The target is a bacterial rubrerythrin diiron-binding domain-containing protein.

Target sequence: MNKVKIDEFIELLQKYELSIAALYETFATILPLTRNEWSNYAGEERLHAKWINVLHGYLKDEKISFEQTKMASQAITTSIDFIERQIQNALESKIDLKQALVFAIDIEESLLESAFLKVFKLNGAKAKKIQARLIEATEAHKNRLIEWQKRIRNA

Starting binder sequence: SNSERRERLLEVVAKLLKRTHARNSHSFDTRVDAEDAEEIIKAVKEDDGDGDSDDVKEIAKILRDAASKGKSIFTILALVAEALMS

Predicted complex (target, then binder):
């Protein structure tokens, strides 16, 4: 029972990272002057999805409450829906770089504010290392995006 | 049960956030302003059998704080889910 719900949660978390990658690829397409930057962020989100897949292999021995997993899965599903809507909005309505940066910062912040990356209390050294890497990578993304936003604002 | 009630509360909040975002369909602003926050809180209270429950009070606090700080619907959803997972 709990293992099936853990599998579902991890698959959704992978989908979430991939949906963010799709959003950043959309920004790369519609903001060609910053194509390389957005494509790089998208590639990094795909790498995060690969790390979550590796983490999945280690989570089978961890205790996770059914209630925590199900509620987190519902929140992730809703967040994916919001991202898919914003992809469509971006394709239909021309956005600028400032708007793209605000949205990206908001997404990276939500990952850090939530228990999604931290929902698991992990005992294995390899699992802990991957979890820490995911959190550190998300922090780095948020900080880099904020610095980029500051450069735009000061230019 | 308490867990089933909390799941329903999260569903209601998610639905109301989606509705608020849909009304702003031509905007990339995902913030929930104070007026929208109060509308969501009212609807959550009306949907919940105990509109003064600790869970409803915590949701209201999260929404009001997020509106005052300009937090996104993504952050609001994540914080509400976390609070209800307790």
């Amino acid at each position: 029972m709990n293992k099936v719900k853990i599998d579902e949660f991890i698959e959704l978390l992978q989908k979430y990272e991939l949906s963010i990658a799709a959003l950043y690829e959309t920004f790369a397409t519609i903001l060609p002057l910053t194509r390389n930057e957005w494509s790089n962020y998208a590639g990094e989100e795909r790498l995060h999805a690969k790390w979550i897949n590796v983490l999945h292999g280690y989570l089978k021995d961890e205790k996770i409450s059914f209630e925590q997993t199900k509620m987190a899965s519902q929140a992730i599903t809703t967040s994916i829906d919001f991202i898919e809507r914003q992809i469509q909005n971006a394709l239909e309505s021309k956005i600028d770089l400032k708007q793209a940066l605000v949205f990206a910062i908001d997404i990276e912040e939500s990952l850090l504010e939530s228990a999604f990356l931290k929902v698991f209390k992990l005992n294995g050294a390899k699992a802990k290392k991957i979890q820490a890497r995911l959190i550190e990578a998300t922090e780095a993304h948020k900080n880099r995006l904020i610095e980029w936003q500051k450069r735009i604002r000061n230019a | 049960s308490n867990s089933e009630r909390r799941e329903r509360l999260l569903e209601v909040v998610a639905k109301l956030l989606k509705r608020t975002h849909a009304r702003n369909s031509h905007s990339f602003d995902t913030r929930v302003d104070a007026e929208d926050a109060e509308e969501i809180i009212k609807a959550v209270k009306e949907d919940d059998g105990d509109g003064d429950s600790d869970d409803v009070k915590e949701i209201a606090k999260i929404l009001r704080d997020a509106a005052s700080k300009g937090k996104s619907i993504f952050t609001i959803l994540a914080l509400v889910a976390e609070a209800l997972m307790s």

All structures and changes in binding described here come from computation, not measurement.

## Trial 1

What does E11Y, in the binder's first helix, do to the starting design?

Prediction: Computed binding stays level. Like the glutamate, the tyrosine only grazes target Q74, so its ring adds little. The starting design remains the template, the best design so far.

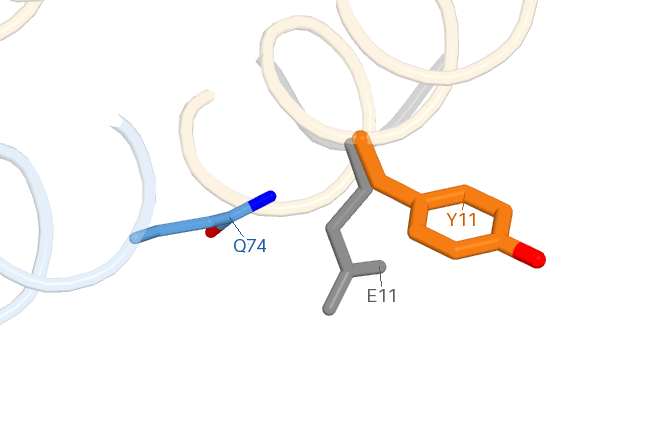
E11Y beside target Q74, with the old side chain gray, the new one orange and the target blue. Each close-up shows one of several predicted models, with close polar atoms joined by dashes; a bond that most other predictions lack is treated as absent in the text.

## Trial 2

How does I76V, in the fourth helix, affect binding?

Prediction: Computed binding goes up. Neither side chain touches the target steadily, but binder H21 and L77 now pack against target F82. The smaller valine may help indirectly by letting the helices settle differently. I76V joins the template.

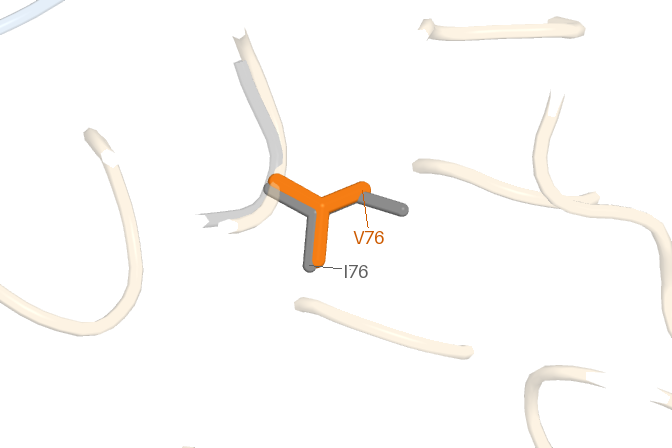
I76V, with no target residue near enough to draw.

## Trial 3

What follows from I73V, L84Q and M85Y, all in the fourth helix?

Prediction: The design comes out behind, and the template stands. V73 still meets target F82, and Q84 still meets target M71. Y85, however, rests on target T69, giving up the methionine's packing against Q68, M71 and A72. Poorer nonpolar cover around M71 could be the cost, though no mutation is isolated.

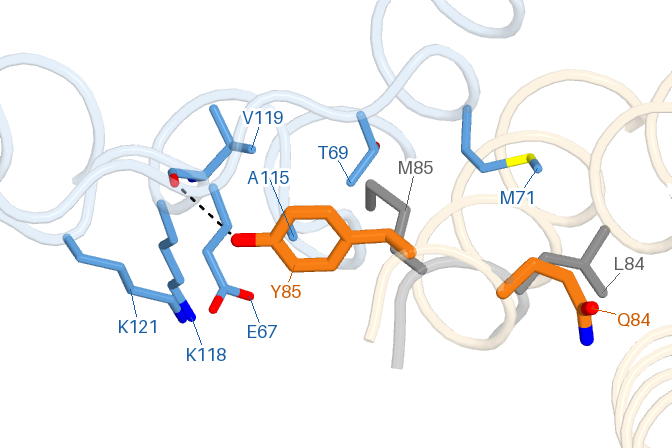
M85Y and L84Q near target E67, T69, M71 and A115.

## Trial 4

What happens with L17D in the first helix and A81D in the fourth?

Prediction: Computed binding drops sharply, so neither is kept. L17 hardly reached target F82; D17 packs there and forms a salt bridge with target R85, but also approaches the like-charged target D81. Binder D81 hydrogen-bonds to the backbone of target Q74 and A75, where alanine made little contact. The binder shifts, and its E7 and L10 lose contacts. Repulsion and the cost of burying charge probably outweigh the new bonds.

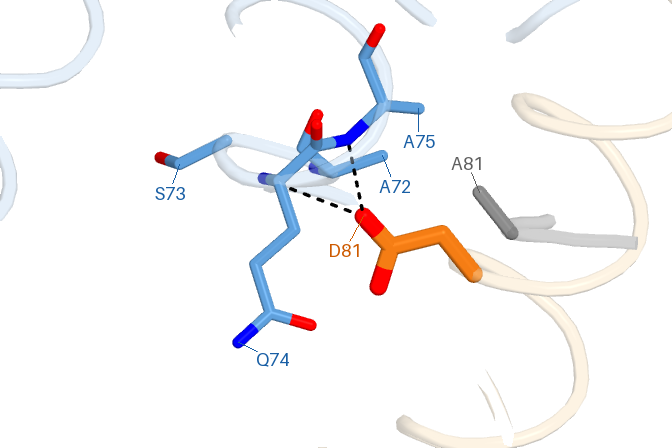
A81D beside target A72, S73, Q74 and A75.

## Trial 5

How does E7L in the first helix fare alongside L79E and A81M in the fourth?

Prediction: The effect is positive, and all three enter the template. L7 gives up a salt bridge with target K70 but still packs on K70 and M71, while E79 loses the leucine's contact with target E113. M81 reaches well beyond the alanine, lying against target A72, A75, A115 and F116. Filling that nonpolar patch is a plausible source of the gain, but the credit cannot be divided.

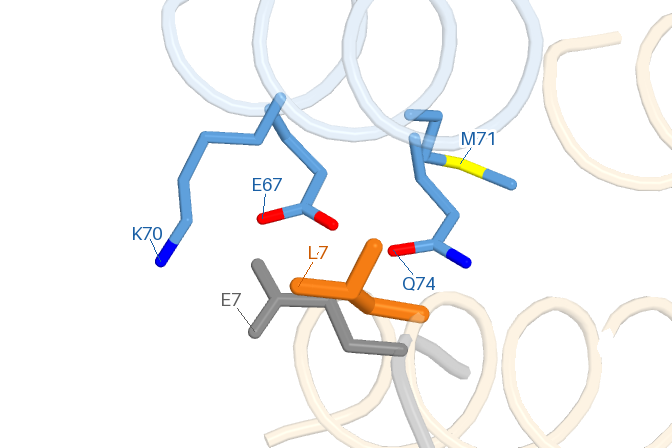
E7L near target E67, K70, M71 and Q74.

## Trial 6

What is the result of F74Y, M81Q and E82L in the fourth helix?

Prediction: Computed binding goes down, leaving the template unchanged. Y74 keeps target F82 and I107 but loses I83, F103, D106 and L112. Q81 hydrogen-bonds to the backbone of target A115 while letting go of A72 and F116, and L82 cannot keep the salt bridge to target K118. Any of these losses could contribute.

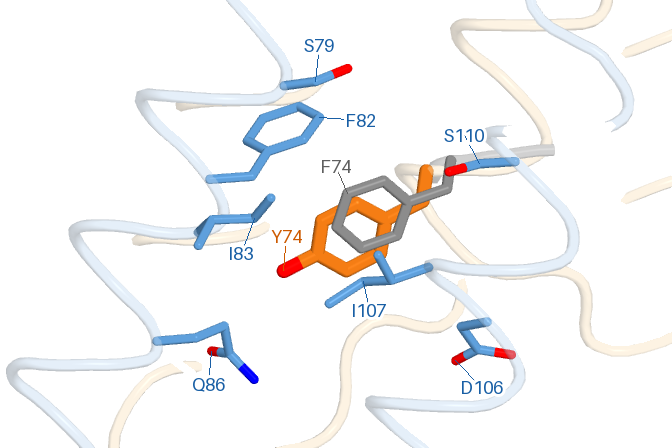
F74Y among target F82, I83, D106 and I107.

## Trial 7

And if F74Y is paired with M85D, at the binder's C-terminal end?

Prediction: This pair comes out behind and is discarded. Y74 retains most of the phenylalanine's contacts but again loses target F103. The short, charged D85 only brushes target Q68 and M71, where methionine packed. Both positions seem to prefer nonpolar side chains, although neither mutation is tested alone.

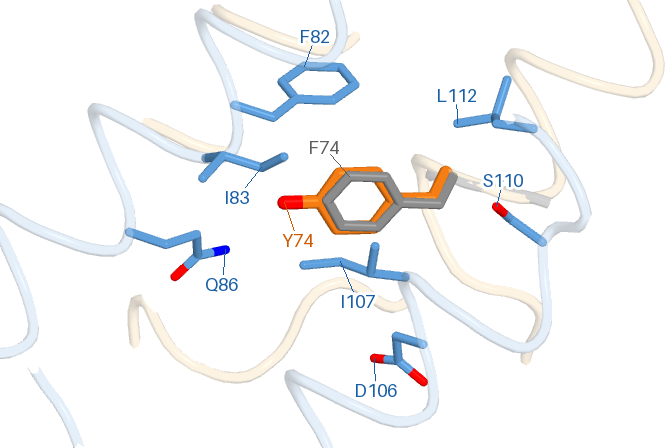
F74Y near target F82, I83, I107 and L112.

## Trial 8

What comes of L10F and R19E in the first helix, with G70R in a loop?

Prediction: Computed binding hardly moves, and the template stays. F10 adds target A75 to the leucine's contacts with M71 and Q74, without evident benefit. Binder positions 19 and 70 make no lasting contact before or after, which may explain why charge changes pass unnoticed.

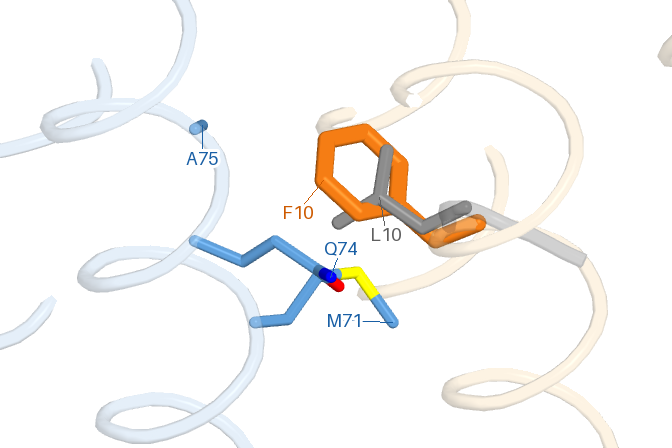
L10F against target M71, Q74 and A75.

## Trial 9

How do E11L in the first helix and F28Q in the following loop affect binding?

Prediction: The effect is negative, and neither is retained. L11 packs on target Q74 as the glutamate did. Q28 hydrogen-bonds to target Q86 and keeps I95 and Q99, but loses the ring's packing on Q86, N89 and A90. Since position 11 tolerates tyrosine, losing the F28 ring is the likelier cause.

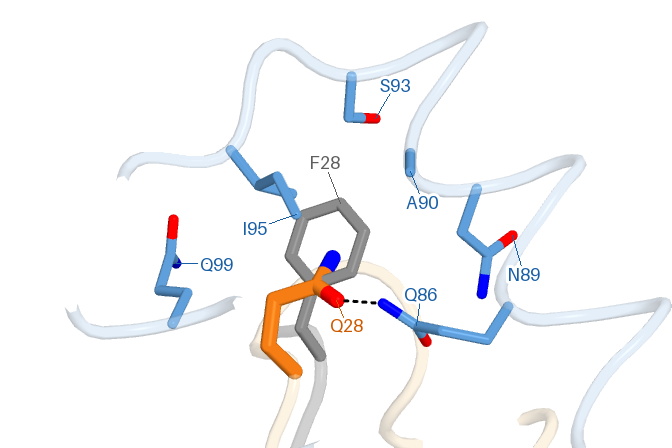
F28Q near target Q86, N89, A90, I95 and Q99.

## Trial 10

What does E11S, in the first helix, do alone?

Prediction: The design finishes about even with the template, which is kept. Serine scarcely reaches target Q74, suggesting that the glutamate's packing there contributes little.

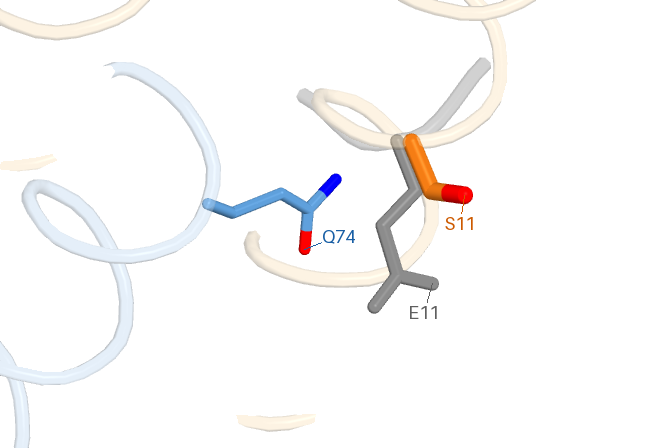
E11S beside target Q74.

## Trial 11

What happens when L77Y and L84V are combined in the fourth helix?

Prediction: The design falls far behind and is dropped. Y77 keeps target A75 and T78, adds F82 and hydrogen-bonds to T78. Yet the shorter V84 nearly loses target M71, and binder L10 leaves target M71 and Q74. The bulky ring may wedge the surfaces apart, or the valine may leave a gap.

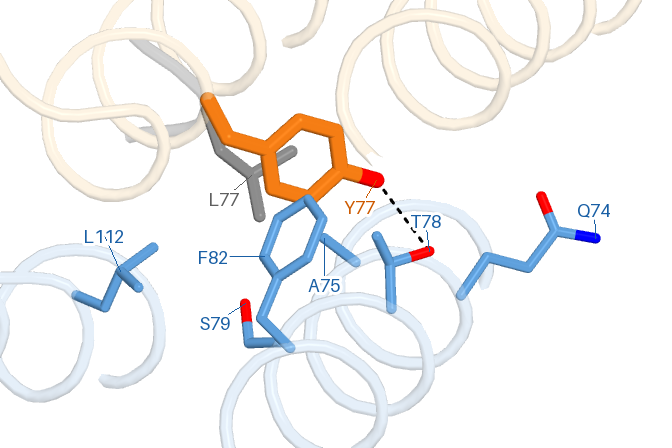
L77Y near target A75, T78, S79 and F82.

## Trial 12

How does L77E, at that same fourth-helix position, fare alone?

Prediction: Computed binding goes down steeply, so L77 stays. Leucine packed against target A75 and T78, whereas glutamate only skims them and S79. Binder L10 and L17 lose packing too. This site appears to need a snug nonpolar side chain and probably offers a charge no partner.

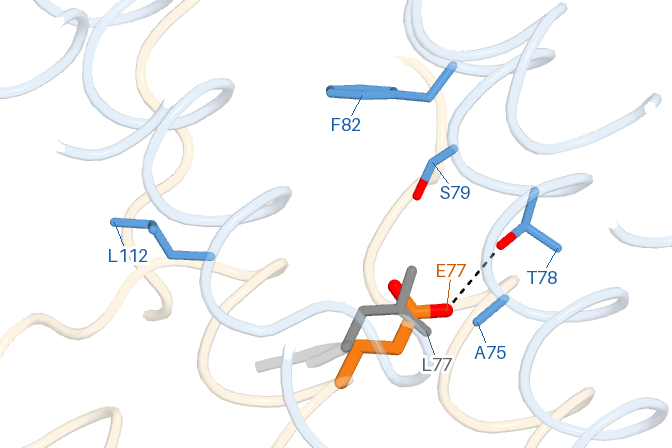
L77E near target A75, T78 and S79.

## Trial 13

What follows from L17F in the first helix, with A78P and L84M in the fourth?

Prediction: The effect is strongly negative, and the template holds. Binder positions 17, 78 and 84 keep their respective target partners, F82, L112 and M71. Binder F74 loses target L112, but the contacts hardly explain so large a drop. Proline, which lacks a backbone amide hydrogen, may distort the helix.

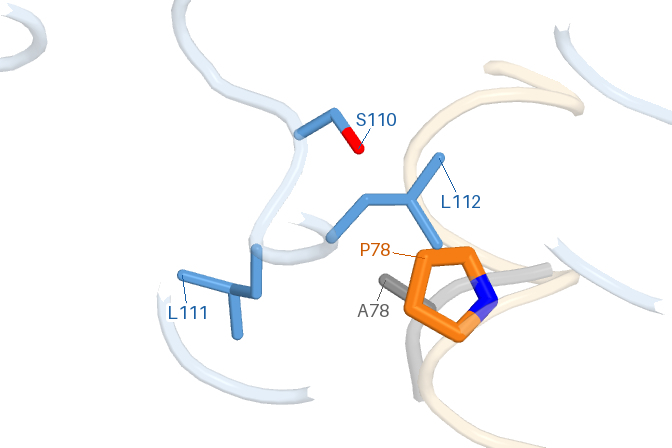
A78P beside target S110, L111 and L112.

## Trial 14

What do E11S and S25I, both in the first helix, do together?

Prediction: The pair comes out ahead and joins the template. S11 again has little contact with target Q74. Where S25 only grazed target R85 and N89, I25 packs against both, and its backbone hydrogen-bonds to target Q86 and N89. Binder H26 also bonds to N89, although binder K18 loses its salt bridge to target D81. Because E11S alone was neutral, S25I probably supplies the gain by covering the nonpolar stems of polar side chains.

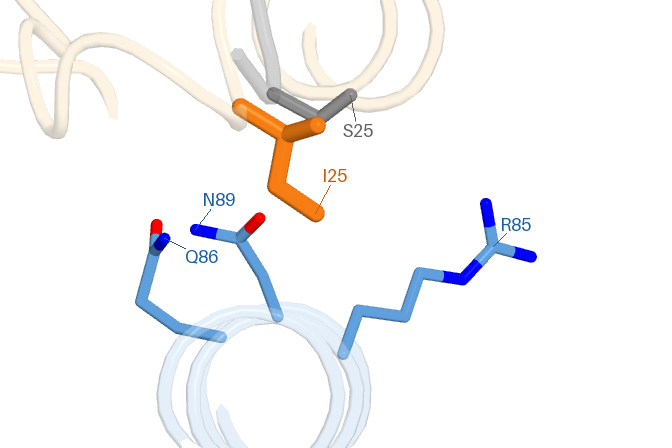
S25I against target R85, Q86 and N89.

## Trial 15

How does binding respond to K18M in the first helix and F28W in the following loop?

Prediction: Computed binding is essentially unchanged, and neither is adopted. M18 keeps target T78 and F82 but loses D81. W28 meets the same target residues as phenylalanine, including F27, I95 and F103, so the larger ring seems to fit without adding anything.

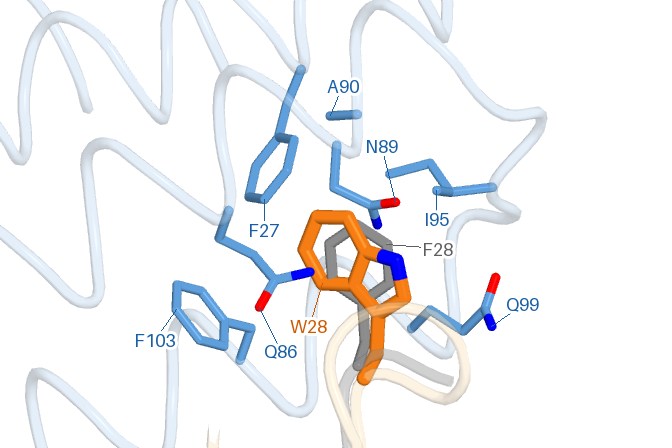
F28W among target F27, Q86, A90, I95 and F103.

## What the target favors

The best design comes from trial 14 and carries E7L, E11S, S25I, I76V, L79E and A81M. Its predicted binding is far better than the starting design's, and its interface is modelled with confidence.

Final binder sequence: SNSERRLRLLSVVAKLLKRTHARNIHSFDTRVDAEDAEEIIKAVKEDDGDGDSDDVKEIAKILRDAASKGKSIFTVLAEVMEALMS

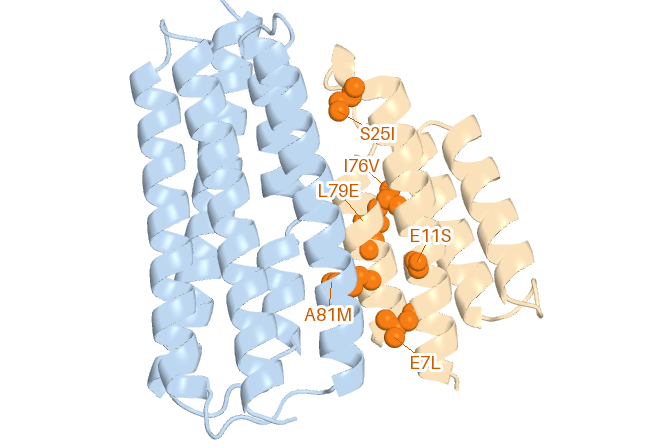
The final complex, with the target pale blue, the binder pale orange and side chains that differ from the start as orange spheres.

The predictions favor nonpolar packing along the binder's fourth helix: phenylalanine at 74 against target F82, I83, F103 and I107, leucine at 77 against A75 and T78, and methionine at 81 against A72, A75, A115 and F116. Binder L84 and M85, with L7 and L10 from the first helix, cover target M71. Further along, the predictions favor isoleucine at 25 against target R85 and N89, and an aromatic ring at 28 near target A90 and I95. Binder position 11 tolerates varied side chains, and trimming 76 to valine helps without direct contact.

The clearest thing to avoid is a negative charge at binder position 77. Evidence from combined mutations also argues against aspartate at 17, 81 or 85, tyrosine at 74 or 77, glutamine at 28 and proline at 78. In these predictions, a new hydrogen bond or salt bridge seldom makes up for lost nonpolar packing.